The starting design was an 83-residue minibinder that laid two helices against a VRR-NUC domain-containing protein.

Target sequence: MRESTLERQLVNAVARIGGRAEKWTCPGNSGVPDRIVILPGGRVAFVEMKAPGKPLRPLQQKWARTLQELGHKVYKIDSVEGINRFIAKVILDEI

Starting binder sequence: SLSPAARRRARLQLTSYINTIRYLLREGELRKARRVLRKARRFQRANGLNGAAAEAKEDEDELTEEEINRNIEALERIVRRLQ

Folding the sequences together gives this model.
Amino acid sequence: MRESTLERQLVNAVARIGGRAEKWTCPGNSGVPDRIVILPGGRVAFVEMKAPGKPLRPLQQKWARTLQELGHKVYKIDSVEGINRFIAKVILDEI
Amino acid sequence: SLSPAARRRARLQLTSYINTIRYLLREGELRKARRVLRKARRFQRANGLNGAAAEAKEDEDELTEEEINRNIEALERIVRRLQ
């Protein structure tokens, strides 16, 4: 499945549970996660969309570590199964 | 009482809960499926979506409050049998 199609599915799945999955950029800083996911109850998570089997690039790994050290959740999603798993975590308050 | 738009949003959220319970059951996650089922019922009650109100569908693919209740009842029966 193409990364762009998977992104659209994530956006729709998040919207159906009352959240927003928005693209974000950080001028002057490459490698930020593709999407910030804003959820009811003041919850935020970061999502990196990848084609199946593709690893995070070095700068993406650095950003993921930085965000995690700051206490934020960063998820790599490369499949519909990954979307389902992510949505289940949101509903179960495991974010 | 909720506005029609808010009721539709709540129905869509409950539909996502139903889909997630089915997913968790397929994955063999019975404990997690039971937790989502309890959350779905609590959410349904908190939003007054008890299936008593007649309503027109805005989209033929959407579930009515009645259909949502029937789906949740069916999932409750499945979860009880697996315990």
């Amino acid at each position: 499945m193409r990364e762009s199609t998977l992104e659209r599915q994530l956006v729709n799945a998040v919207a159906r549970i009352g959240g927003r999955a928005e693209k974000w950029t950080c001028p002057g800083n490459s490698g930020v996660p593709d999407r910030i996911v804003i959820l009811p109850g003041g919850r935020v998570a970061f999502v990196e969309m990848k084609a199946p089997g593709k690893p995070l690039r070095p700068l993406q790994q650095k950003w993921a570590r930085t965000l995690q050290e700051l206490g934020h959740k960063v998820y790599k999603i490369d499949s519909v199964e990954g979307i389902n798993r992510f949505i289940a975590k949101v509903i179960l308050d495991e974010i | 009482s909720l506005s029609p738009a808010a009721r539709r949003r709540a129905r869509l959220q409950l539909t996502s809960y139903i889909n997630t319970i089915r997913y968790l059951l397929r994955e063999g996650e019975l404990r997690k499926a039971r937790r989502v089922l309890r959350k779905a019922r609590r959410f349904q009650r908190a939003n007054g979506l008890n299936g008593a109100a007649a309503e027109a569908k805005e989209d033929e693919d959407e579930l009515t409050e009645e259909e949502i209740n029937r789906n949740i009842e069916a999932l409750e029966r499945i979860v009880r049998r697996l315990q």

Every structure and outcome described here was computed, and none was measured in an experiment.

On the binder's first helix, Q13 rested against target I17, Y17 against target I91, and T20 against target A88 and I91. Farther along, binder Y23 lay across target E81, N84 and R85, while binder E27 sat near the like charge of target E81. On the second helix, K32, R35, V36 and K39 gathered around target I91 and L92. Binder R35 and K39 also formed salt bridges to the loop just beyond, at target E94 and D93 respectively.

## Trial 1: Y23->P

The change Y23->P, in the binder's first helix, weakened predicted binding. Tyrosine had covered target E81, N84 and R85, whereas the proline variant could not be placed reliably on the target. Proline lacks both the broad ring and the backbone NH that helps hold a helix together, so either loss may have mattered.

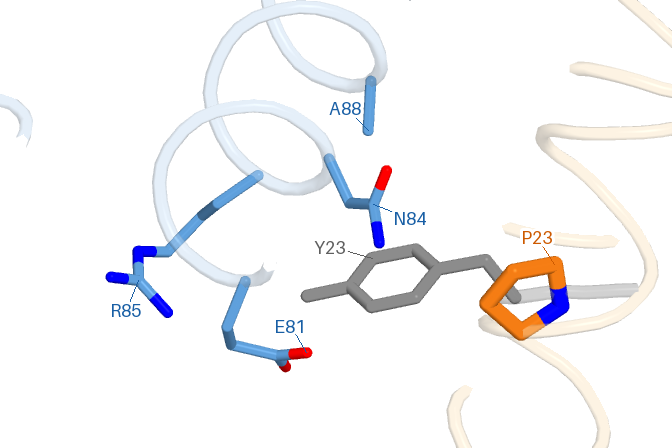
Y23->P overlaid on the incumbent's pose, with the old side chain in gray, the new one in orange, and target E81, N84, R85 and A88 in blue. Dashes in these pictures mark polar contacts in a single prediction; some don't hold up in repeat predictions, and the text doesn't count them.

## Trial 2: T20->F

Predicted binding was also weaker with T20->F. The small threonine had fitted against target A88 and I91, and with phenylalanine the binder's position became uncertain. Although this surface is nonpolar, it probably left too little room for a ring.

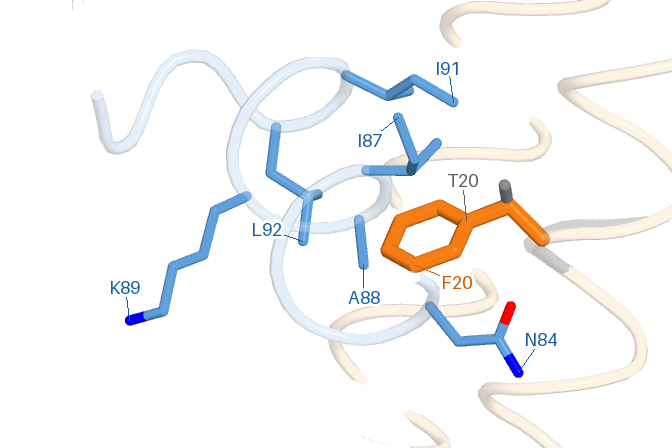
T20->F superimposed on the incumbent's pose, near target residues including I87, A88, I91 and L92.

## Trial 3: Y23->T

Y23->T gave weaker predicted binding than the incumbent, which was still the starting design. No dependable complex emerged. Threonine keeps a hydroxyl group, but it is probably too short to span target E81, N84 and R85 as tyrosine had.

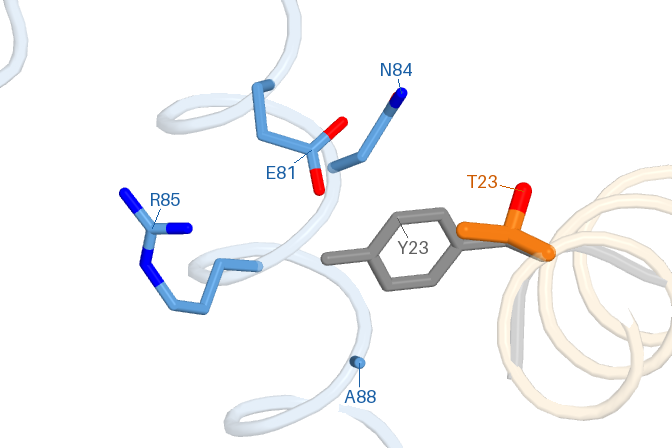
Y23->T laid over the incumbent's pose beside target E81, N84, R85 and A88.

## Trial 4: T20->E

With T20->E, predicted binding weakened, and the binder had no well-defined placement. Glutamate would bring a longer, charged side chain to target A88 and I91, neither of which can compensate a carboxylate. Together with the phenylalanine result, this suggested a snug site suited to a small, neutral residue.

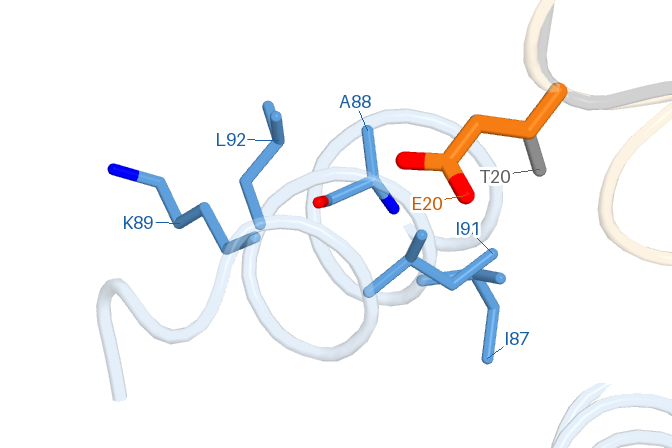
T20->E overlaid on the incumbent's pose, with target I87, A88, K89, I91 and L92.

## Trial 5: R35->V

R35->V, in the second helix, made predicted binding much stronger, and the variant became the incumbent. Arginine had leaned on target L92, donated a hydrogen bond to its backbone and paired with target E94. Valine kept only the packing against L92. Elsewhere, binder Y23 exchanged its contact with target E81 for one with A88.

Exposed polar bonds can contribute little, because water competes for them and a long side chain must give up mobility to form them. A compact valine may have covered the leucine at lower cost, and the shift at Y23 may also have helped.

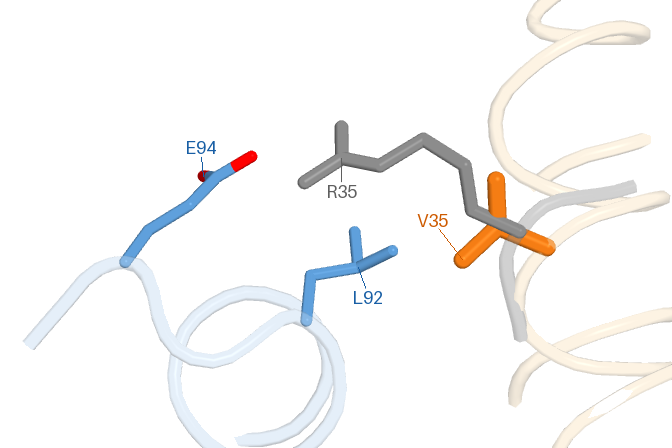
R35->V beside target L92 and E94.

## Trial 6: K39->H

Made on the new incumbent, K39->H left predicted binding much weaker. Lysine had packed against target I91 and formed a salt bridge with target D93, but histidine only grazed I91. Being shorter and mostly uncharged, it apparently could fill neither role.

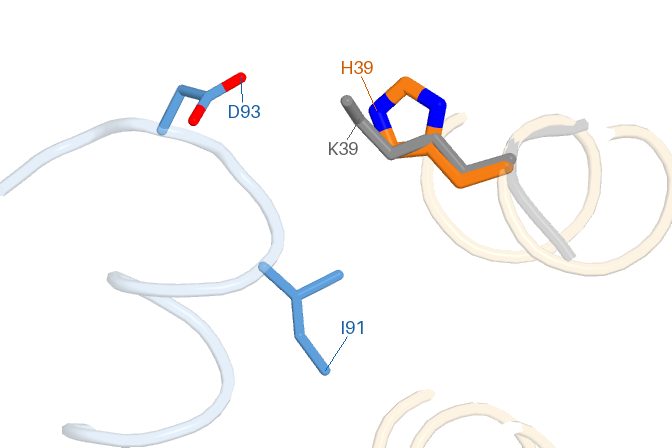
K39->H with target I91 and D93.

## Trial 7: S16->D

A large weakening of predicted binding followed S16->D in the first helix. Serine had only brushed target R16, I17 and I91, yet the aspartate variant could not be positioned with confidence. The cost of holding a charge beside two isoleucines may have outweighed any attraction to the arginine.

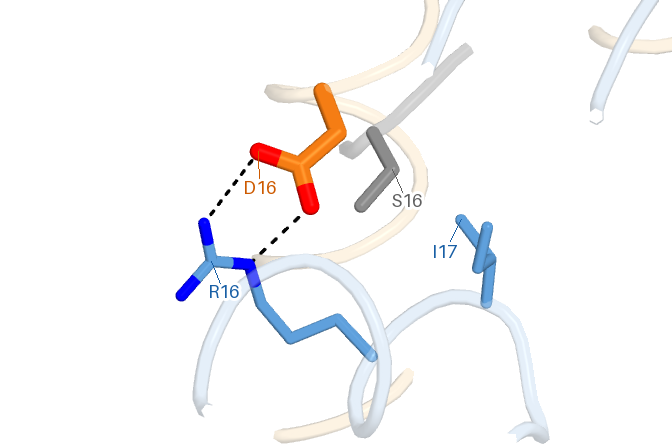
Binder S16->D next to target R16 and I17.

## Trial 8: Y23->Q

Predicted binding was far weaker after Y23->Q. In the incumbent, tyrosine lay on target N84, R85 and A88, while glutamine yielded no trustworthy arrangement. Glutamine is comfortable in helices, so the likeliest thread linking it to proline and threonine was the loss of the broad aromatic surface.

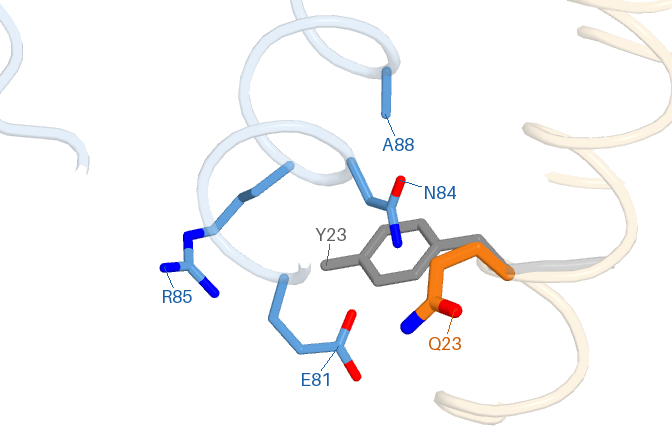
Y23->Q superimposed on the incumbent's pose, facing target E81, N84, R85 and A88.

## Trial 9: S16->A

S16->A strengthened predicted binding and joined V35 in the incumbent. Alanine made the same glancing contacts with target R16, I17 and I91 as serine had, so the contacts did not explain the gain. Alanine favors helices more than serine or aspartate does and brings no polar group to the isoleucines, which could account for both results at this position.

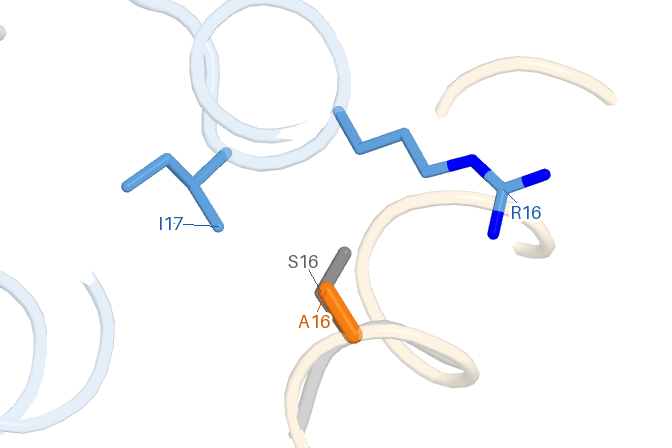
Binder S16->A alongside target R16 and I17.

## Trial 10: V35->R

Restoring arginine with V35->R weakened predicted binding. Like valine, it packed against target L92, and it recovered the hydrogen bond to that residue's backbone, though not the salt bridge to target E94. Valine was thus preferred whether binder position 16 held serine or alanine.

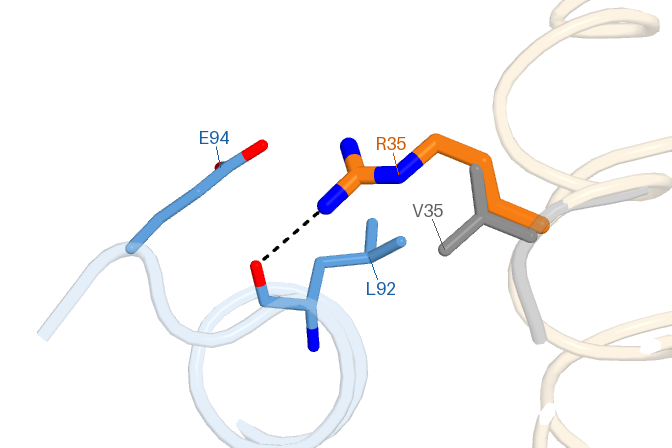
V35->R near target L92 and E94.

## Trial 11: V36->M

The change V36->M, in the second helix, greatly weakened predicted binding. Valine had nestled against target I91 and L92, and methionine left the binder's placement unresolved. Both side chains are hydrophobic, so the difficulty probably lay in methionine's greater length or different shape.

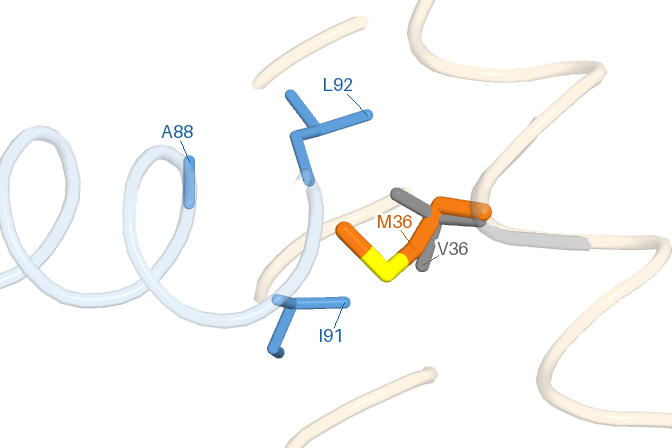
V36->M laid over the incumbent's pose, with target A88, I91 and L92.

## Trial 12: K39->E

K39->E produced much weaker predicted binding. Lysine's contacts with target I91 and D93 gave way to a complex too uncertain to interpret. Glutamate would be expected to repel D93, and this result, like that for histidine, pointed to a need for a long, positively charged side chain.

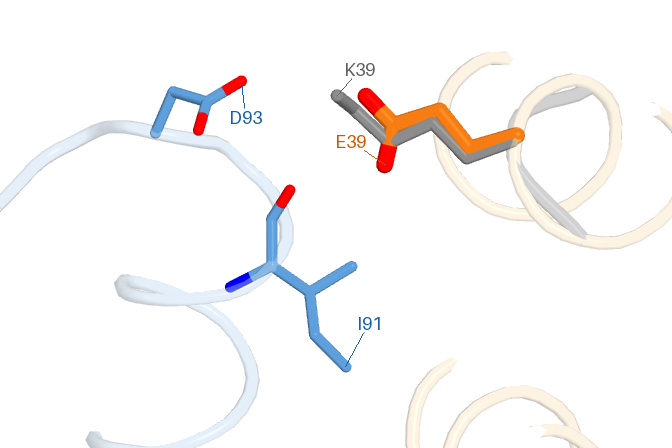
K39->E overlaid on the incumbent's pose beside target I91 and D93.

## Trial 13: V35->F

With V35->F, predicted binding was weaker. Phenylalanine still lay against target L92, binder L24 gained a contact with that leucine, and binder K39 gained a hydrogen bond to the backbone of target I91. These additions did not account for the decline, but the phenylalanine and arginine results both suggested that position 35 suited a compact side chain.

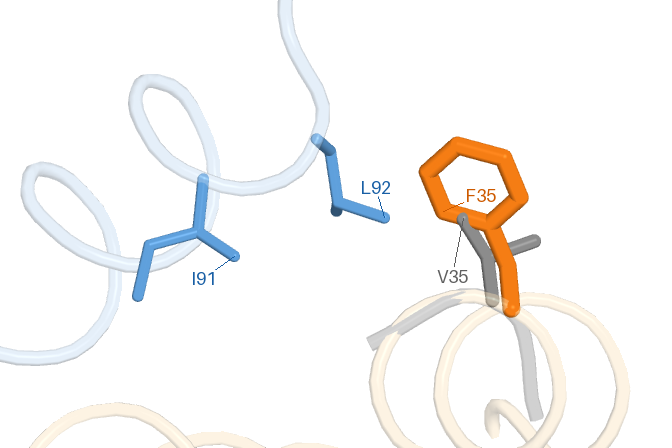
V35->F with target I91 and L92.

## Trial 14: Y17->E

Predicted binding weakened sharply with Y17->E in the first helix. Tyrosine had rested on target I91, and the glutamate variant had no reliable docking arrangement. A carboxylate is presumably a poor substitute for an aromatic ring over this nonpolar side chain.

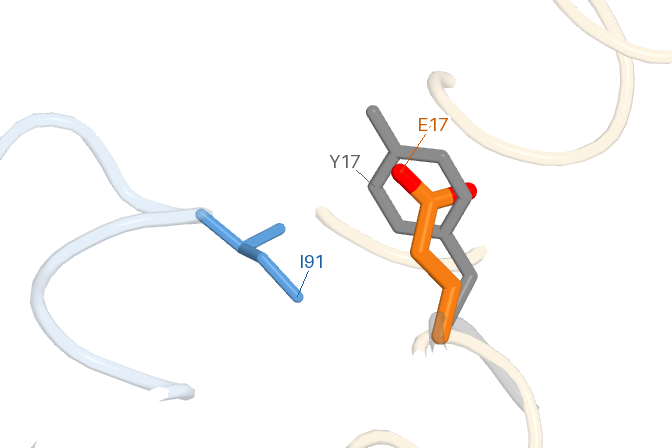
Binder Y17->E next to target I91.

## Trial 15: K32->I

K32->I, in the second helix, made predicted binding far weaker. The incumbent's lysine touched target L92 and formed a salt bridge with target E94, whereas the isoleucine variant could not be placed securely. Isoleucine might suit the leucine, but it cannot pair with the glutamate, which may explain the loss.

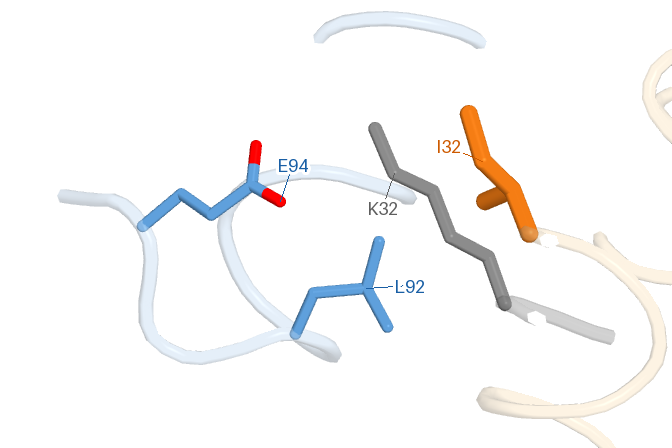
K32->I beside target L92 and E94.

## Trial 16: Q13->I

Weaker predicted binding resulted from Q13->I in the first helix. Glutamine and isoleucine both packed against target I17, so the contacts offered no explanation. Giving a nonpolar target residue a more hydrophobic partner was not enough.

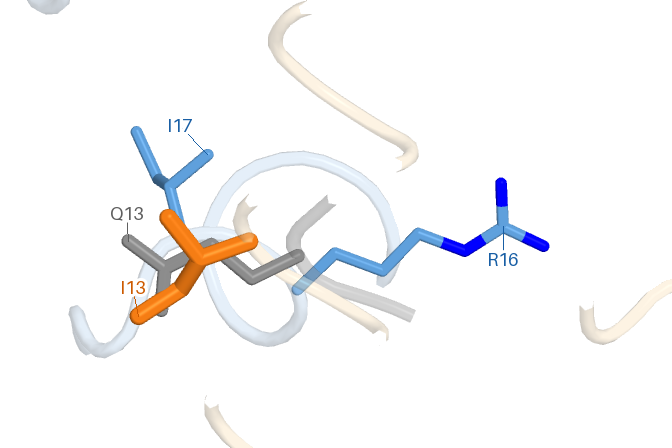
Q13->I near target R16 and I17.

## What the predictions favor

The best design overall carried S16->A + R35->V. Its predicted binding was much stronger than that of the starting design, and its interface was modelled with confidence.

Final binder sequence: SLSPAARRRARLQLTAYINTIRYLLREGELRKARVVLRKARRFQRANGLNGAAAEAKEDEDELTEEEINRNIEALERIVRRLQ

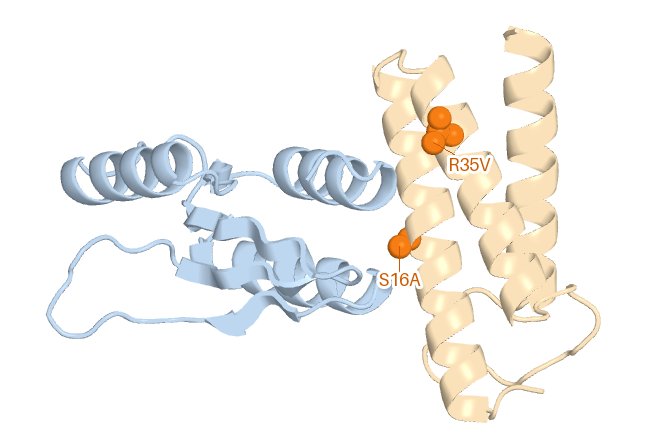
The whole final complex, with the target in pale blue, the binder in pale orange, and the side chains changed by S16->A + R35->V as orange spheres.

The predictions favor a binder that fits closely around target A88, I91 and L92. That fit comes from compact, uncharged side chains at binder T20, V35 and V36, with alanine at position 16 near target I17. Aromatic rings are favored at binder Y17, over target I91, and at Y23, over target N84, R85 and A88. Binder lysines K32 and K39 combine packing with salt bridges to target E94 and D93, and glutamine is preferred to isoleucine at position 13.

In the binder, the predictions argue against larger side chains at positions 20, 35 and 36, acidic ones at 16, 17, 20 and 39, and the loss of the Y23 ring or either lysine. They also caution against judging a change by its added contacts, since at position 35 a simple valine outperformed both arginine and phenylalanine.